# A nanobody against a Burkholderiaceae histidine kinase

The surface this nanobody covers is made of a strand, the helix lying beside it and several neighboring loops. It belongs to a multi-sensor hybrid histidine kinase from Burkholderiaceae, of which the sequence below may be a single domain.

Target: MKTVLLVDDDPATIEAWTICMQEADCDVLCAYDGNAALALLAEHSVDIVVSDWMMPGLGGALLCQTMKNDNSLARIPFLMISGHPHPPAFVSYDGYLQKPVDMETLLSAVNRLCAAKTRPLY

Starting nanobody: QVQLVESGGGLAKPGGSLRLSCVATGTILNIMIMGWYRQAPGKDRELVAEITGSGRAAYADSVKGRFTISRDDAKNAVYLQMSDLKSEDTAVYYCNIFAYVPGASGNKLEEYWGQGTRVTVSS

Predicted starting complex, target first:
Amino acid sequence: MKTVLLVDDDPATIEAWTICMQEADCDVLCAYDGNAALALLAEHSVDIVVSDWMMPGLGGALLCQTMKNDNSLARIPFLMISGHPHPPAFVSYDGYLQKPVDMETLLSAVNRLCAAKTRPLY
Amino acid sequence: QVQLVESGGGLAKPGGSLRLSCVATGTILNIMIMGWYRQAPGKDRELVAEITGSGRAAYADSVKGRFTISRDDAKNAVYLQMSDLKSEDTAVYYCNIFAYVPGASGNKLEEYWGQGTRVTVSS
């Protein structure tokens, strides 16, 4: 069972994505900004972060960069989601999706990025 | 339409080196995962190495310490530096990407495969 940290300042988005992830048998943690996300990452084992780019306080780009610079967090996949058509430069996200994102696309990205952490032997 | 163009395969002696290259062309919004798989005669296709957009790489145990994967997002390219080649590395090597692309019904995630490039390691 995967633990997904959802980060977005919009409560409606958090609610919709939480339902989506829970229907896919994921455990969900929620944060409304990057600082709250970092606090949860310090206390919980997280398999992937799904974050908005533009948020008050610590935004998704700085959250991603902070995680990359921390050896204990650098291995966690980062999926950025934004209304902008082009991803931010100089940010080490693992994937970028443009809003609006349907459930199938979101789950496909989450599943594939999480699978990249471990591979079964043949 | 997305296409993968592979190069760099060929003949090597044991202990030798090869560098595989793969360039993705077409309209691509971003590539989440780039990778190399291989298929030896009579065996199933297996993952050799893959690398995410953040530069995080994973390797099959059989190639750890000998192969290095890297990517260049400006060129939509992925590379496999193969060193200390062994006869068991003989296979067809396939480039693979997992990419976010435009589609008729909106943006979508698709998996693309190259045609393969043959690597032969023999004395």

Every structure here is a model, and every verdict on binding comes from a prediction, with nothing measured. Numbering runs sequentially along each chain and follows no antibody scheme. Mutations are always in the binder, and each round is made from and compared with the incumbent, the best design so far.

## The strand and its flanks

Problem (round 1). Binder N30 packs on target Y96 and hydrogen-bonds to its backbone, while M32 lies on target G95, L97 and A109. In CDR3, N107 hydrogen-bonds to target Q98, and L109 rests on the helix at target T105, S108 and A109. What follows from N30W, M32W, N107I and L109E together?

Solution. The set is predicted to destabilize the complex severely and is dropped. No reliable pose emerges. Two tryptophans may crowd the strand, but no single mutation can be blamed.

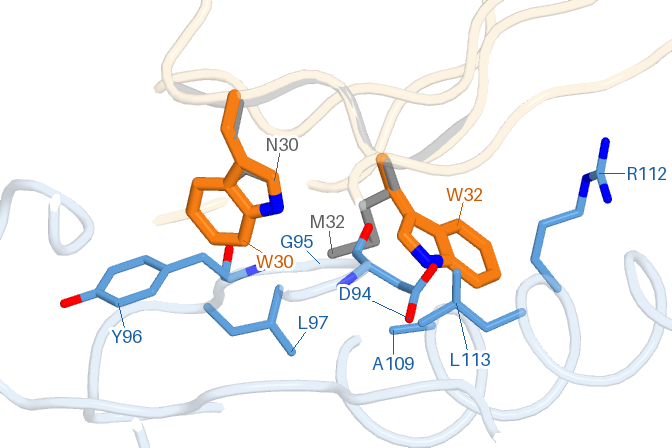
M32W and N30W laid onto the earlier design's pose near target G95, Y96 and L97, with old side chains gray, new ones orange and target residues blue. In every panel, a dashed line is a polar contact in that particular model; the discussion ignores those that don't recur across predictions.

Problem (round 2). G53 in CDR2 only grazes target Y93 and D94. How does G53P fare?

Solution. It comes out behind in the prediction. Proline packs on both residues, but binder N30, M32 and E50 lose packing on target Y96, L97 and A116, respectively. Its rigid ring probably shifts the binder's seating, costing more than it adds.

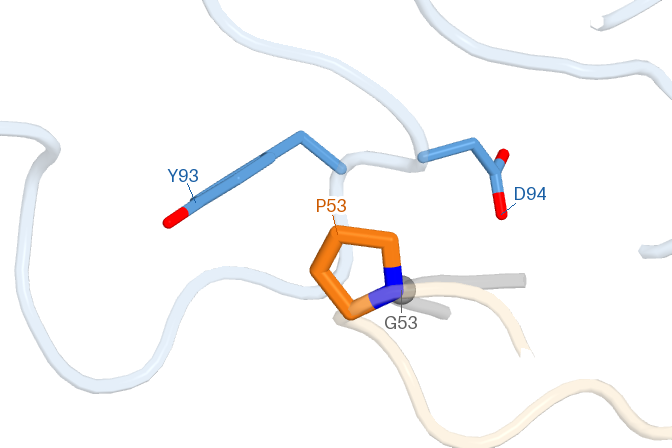
G53P beside target Y93 and D94.

Problem (round 3). Binder I33 packs on target R112 and L113, and F98 also on R112. S54 touches target S92 and hydrogen-bonds to Y93 and D94. Binder Y100 covers target Y96 and L97 and bonds to the Q98 backbone. What do I33R, S54K, F98N and Y100F do?

Solution. The calculation strongly disfavors them and finds no convincing pose. Plausible causes include a positive charge beside target R112, a lost aromatic ring and a missing tyrosine hydroxyl, which this round cannot separate.

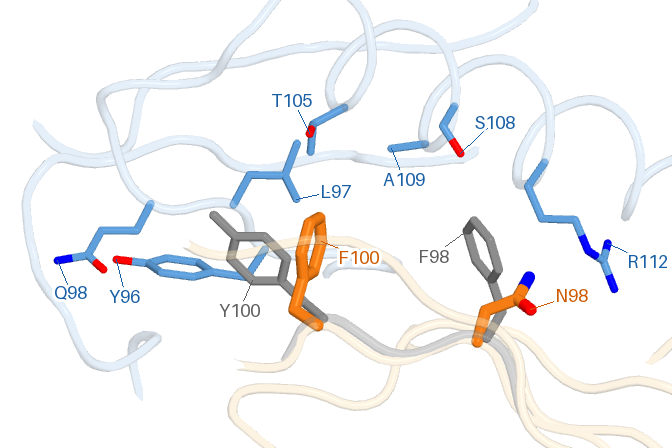
Y100F and F98N laid onto the earlier design's pose near target L97, Q98 and R112.

Problem (round 4). Binder T52 packs on and hydrogen-bonds to target D94, and N96 just brushes target R112. N107 and L109 still meet target Q98 and the helix. What is expected of T52H, N96Y, N107L and L109H?

Solution. This variant underperforms badly in silico, with no trustworthy placement on the target. Three new rings may be hard to fit, and leucine cannot offer asparagine's side-chain hydrogen bond.

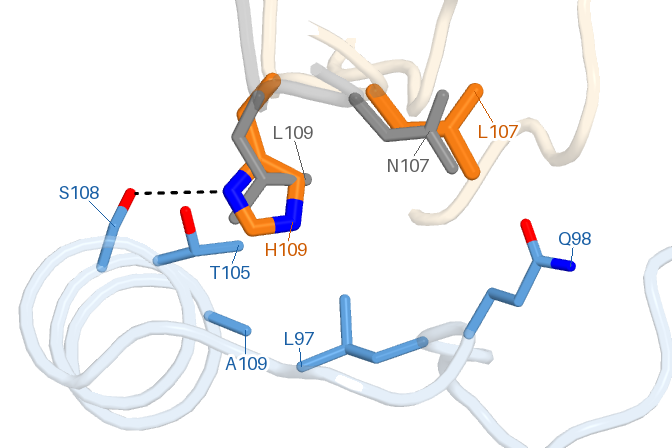
L109H and N107L near target Q98, T105, S108 and A109.

Problem (round 5). Binder R56 lies against target R75 and hydrogen-bonds to its backbone. G53 sits near target D94, F98 on the helix and Y100 on the strand. How do G53V, R56H, F98L and Y100V compare with the incumbent?

Solution. They fall far behind in the prediction, and the pose is uncertain. Shrinking both CDR3 aromatics could remove important packing, though the CDR2 mutations may contribute.

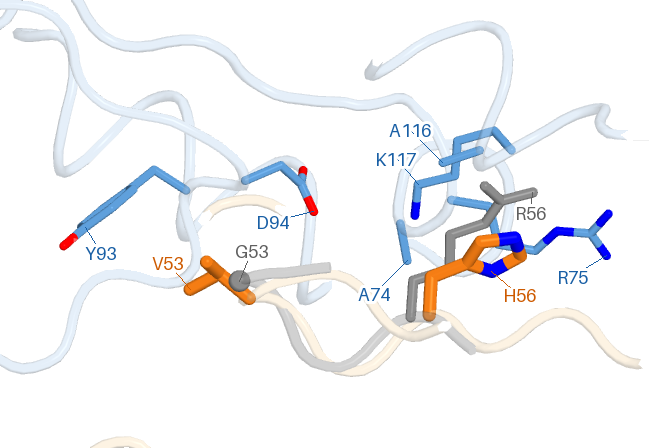
R56H and G53V near target R75, Y93 and D94.

## The strand–helix seam and the surrounding loops

Problem (round 6). Binder M32 spans target G95 and L97 on the strand and A109 on the helix. What happens with M32I?

Solution. A large destabilization is predicted. Isoleucine keeps target G95 and meets L113, but gives up L97 and A109, while binder I33 loses its own contact with L113. A side chain that branches near the backbone probably cannot follow this seam as flexible methionine does.

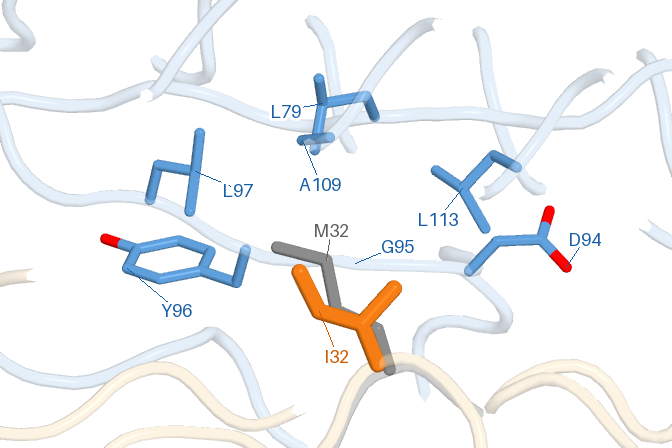
M32I among target G95, L97, A109 and L113.

Problem (round 7). Binder S54 packs on target S92, forms a backbone-to-backbone hydrogen bond with Y93 and hydrogen-bonds to D94. What does S54I bring?

Solution. The calculation disfavors it, so the starting design remains the incumbent. Isoleucine packs on all three residues, but both hydrogen bonds disappear. A small polar group seems better suited to this aspartate-bearing loop than a hydrocarbon.

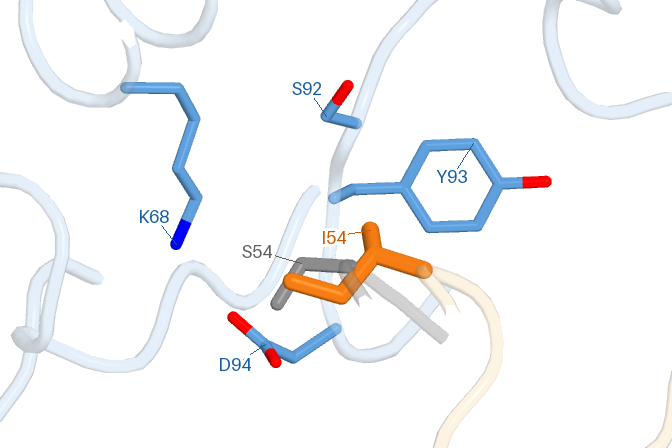
S54I against target S92, Y93 and D94.

Problem (round 8). A58 in CDR2 makes only glancing contact with target A116, in the loop after the helix. What is the effect of A58W?

Solution. It outperforms the incumbent in silico and is carried forward. Tryptophan packs on target T118. The broad ring likely covers surface that alanine cannot reach, extending the edge of the interface.

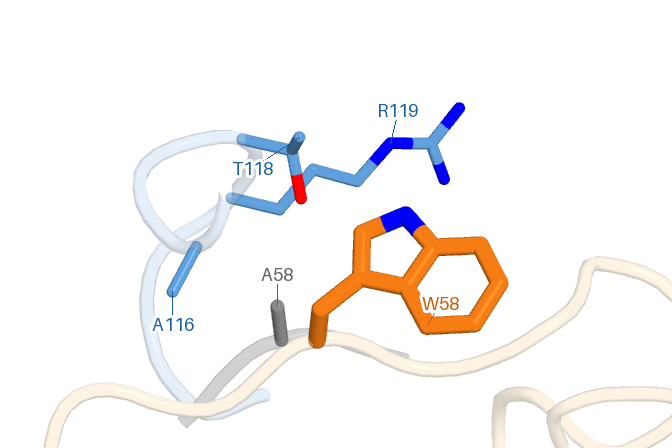
A58W near target A116, T118 and R119.

## The helix face and the adjoining strand

Problem (round 9). Binder L109 packs on target T105, S108 and A109. Where does L109A land?

Solution. It comes out ahead in the prediction and joins A58W in the incumbent. Alanine hardly meets target T105 and S108, and binder M32 loses target L97. However, binder F98 gains target A109, Y100 gains target T105, and E111 forms a salt bridge with target R112. Trimming the leucine may let the rest of CDR3 settle against the helix.

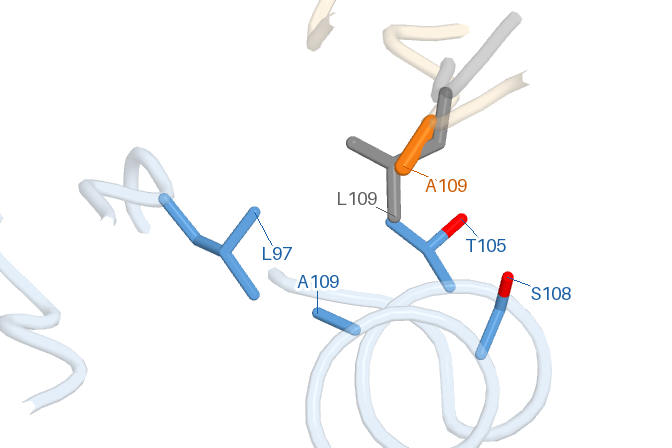
L109A facing target T105, S108 and A109.

Problem (round 10). Binder M32 now touches target G95, A109 and L113. How is M32H judged?

Solution. It is heavily disfavored by the calculation, which yields no dependable pose. A rigid, polar ring is presumably a poor match for this largely nonpolar seam.

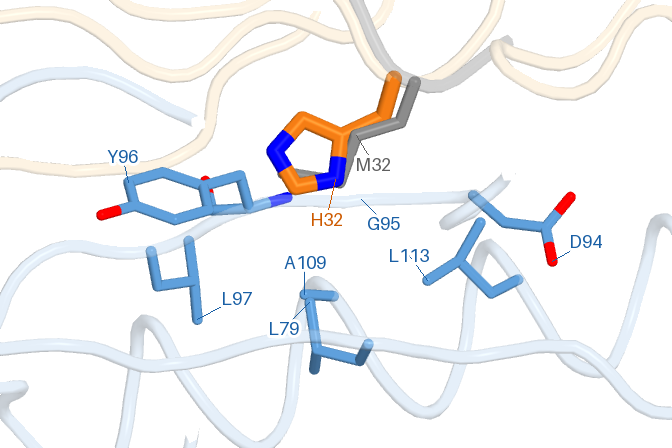
M32H near target G95, A109 and L113.

Problem (round 11). Binder N30 retains its contacts with target Y96, and T52 bonds to target D94 and packs on T118. Y100 touches target L97 and T105 and bonds to the Q98 backbone, while E111 pairs with target R112. What comes of N30Y, T52S, Y100V and E111D?

Solution. The combination underperforms in silico and is set aside. Y30 spreads over target Y93, G95 and Y96, S52 keeps T118, V100 keeps only L97, and D111 preserves the salt bridge. Hydrogen bonds vanish at binder positions 30, 52 and 100, as does one each at 54 and 56. New bonds from binder N96 and A109 to the helix apparently do not compensate.

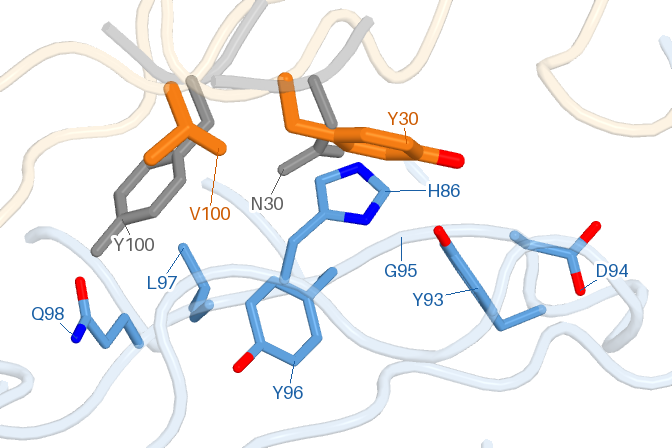
N30Y and Y100V along target Y93, G95, Y96, L97 and Q98.

## Around target D94 and R112

Problem (round 12). Binder I33 packs on target R112 and L113, T52 meets target D94 and T118, and N96 skims target R112. R56 now touches target A74, R75 and T118, bonds to the backbones of the first two, and forms a salt bridge with D94. What results from I33L, T52M, R56I and N96S?

Solution. Together they are predicted to stabilize the complex, and all four enter the incumbent. L33 adds target A116, M52 packs on target P77, D94 and T118, I56 stays on target A74 and R75, and S96 has no lasting contact. Binder M32 gains target D94, and S54 gains target K68 and a backbone hydrogen bond to D94. Broader packing may outweigh the lost polar contacts, but the credit belongs to the group.

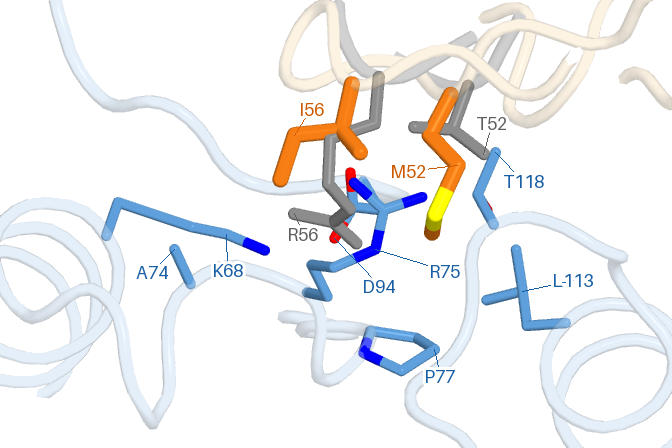
R56I and T52M near target A74, R75, P77, D94 and T118.

Problem (round 13). In this setting, binder M32 packs on target D94, G95, A109 and L113. How does M32I do here?

Solution. It comes out behind in the prediction, though less sharply than in round 6. Isoleucine holds only target G95 and L113. The same pair in both backgrounds suggests that it lacks methionine's reach.

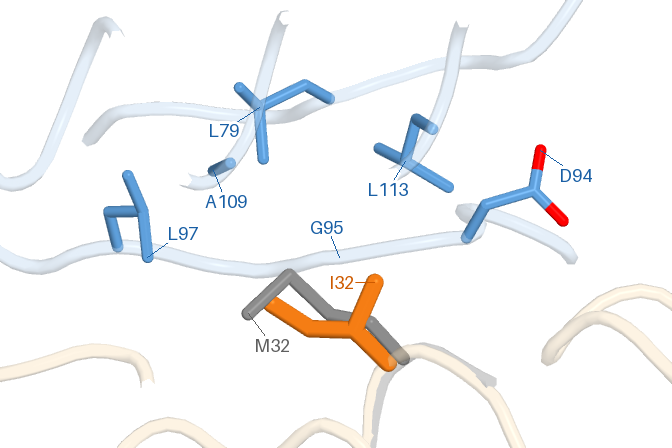
M32I near target D94, G95, A109 and L113.

Problem (round 14). Binder F98 packs on target A109 and R112. What does F98N do on its own?

Solution. It is predicted to destabilize the complex greatly, leaving no credible pose. Phenylalanine can cover an alanine and lie along an arginine, which a small polar amide probably cannot. This mutation may also explain part of round 3.

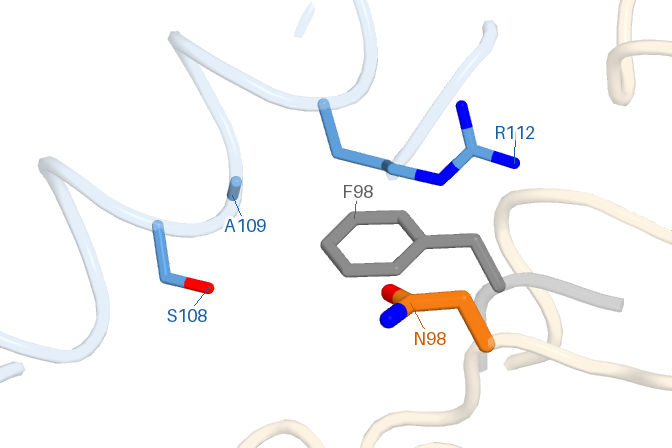
F98N near target S108, A109 and R112.

Problem (round 15). Binder I56 rests on target A74 and R75. What changes with I56A?

Solution. The two designs are about level in the prediction, and the incumbent keeps I56. Alanine has only faint contact with target R75 and T118, so isoleucine's packing at this edge appears to contribute little.

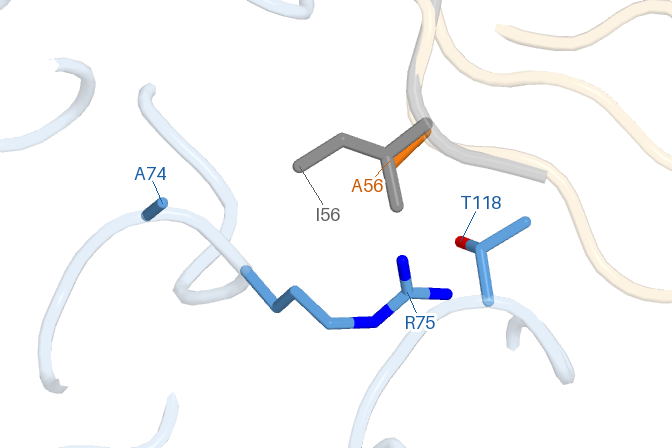
I56A near target A74, R75 and T118.

Problem (round 16). Binder E50 forms a salt bridge with target R112, packs on A116 and hydrogen-bonds to the K117 backbone. How does E50L perform?

Solution. It underperforms the incumbent in silico. Leucine retains target A116 but neither polar contact. Binder S54 also loses target K68, and N107 loses a backbone hydrogen bond to target T105. The carboxylate likely matters as a partner for both the arginine and the nearby backbone.

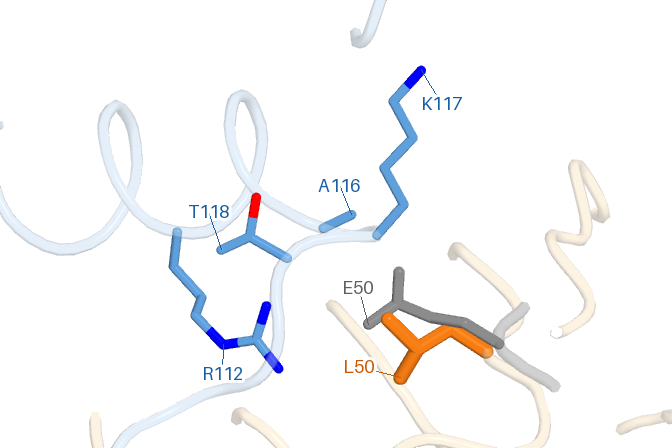
E50L near target R112, A116 and K117.

Problem (round 17). Binder A109 lightly brushes target T105 and S108. What is the outcome of A109G?

Solution. The calculation disfavors it by a wide margin, and alanine stays. Glycine makes no persistent contact, binder M32 loses target D94, and M52 gains target A116. These small shifts do not explain so large a drop. Glycine may loosen CDR3, whereas alanine could steady it without leucine's bulk.

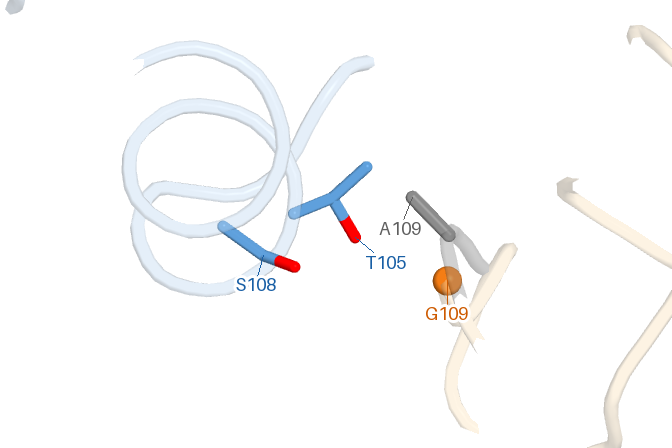
A109G facing target T105 and S108.

## The whole interface

The best design is the incumbent from round 12, carrying I33L, T52M, R56I, A58W, N96S and L109A. It comes out far ahead of the start in the prediction, and its interface is modelled with confidence.

Final nanobody: QVQLVESGGGLAKPGGSLRLSCVATGTILNIMLMGWYRQAPGKDRELVAEIMGSGIAWYADSVKGRFTISRDDAKNAVYLQMSDLKSEDTAVYYCSIFAYVPGASGNKAEEYWGQGTRVTVSS

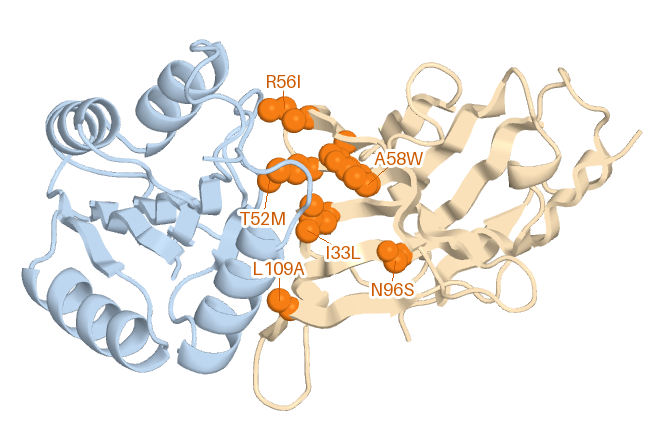
The final complex, with the target pale blue, the binder pale orange and side chains that differ from the start as orange spheres.

The predictions favor a nonpolar center, with flexible methionine at binder position 32 between target G95, A109 and L113, and phenylalanine at 98 over target A109 and R112. They also favor polar partners around it: glutamate at 50 for target R112, which E111 also pairs with, and serine at 54 for target D94. Binder N30 and Y100 bond to the target strand's backbone, although neither is tested alone.

At the edges, the calculation prefers tryptophan at 58 against target K117 and T118, and alanine at 109 over either leucine or glycine. L33 and M52 add packing but are supported only as part of a group, and position 56 accepts isoleucine or alanine about equally. The predictions argue against branched or ring side chains at 32, proline at 53, a small polar residue at 98, and trading the polar contacts at 50 or 54 for hydrophobic bulk.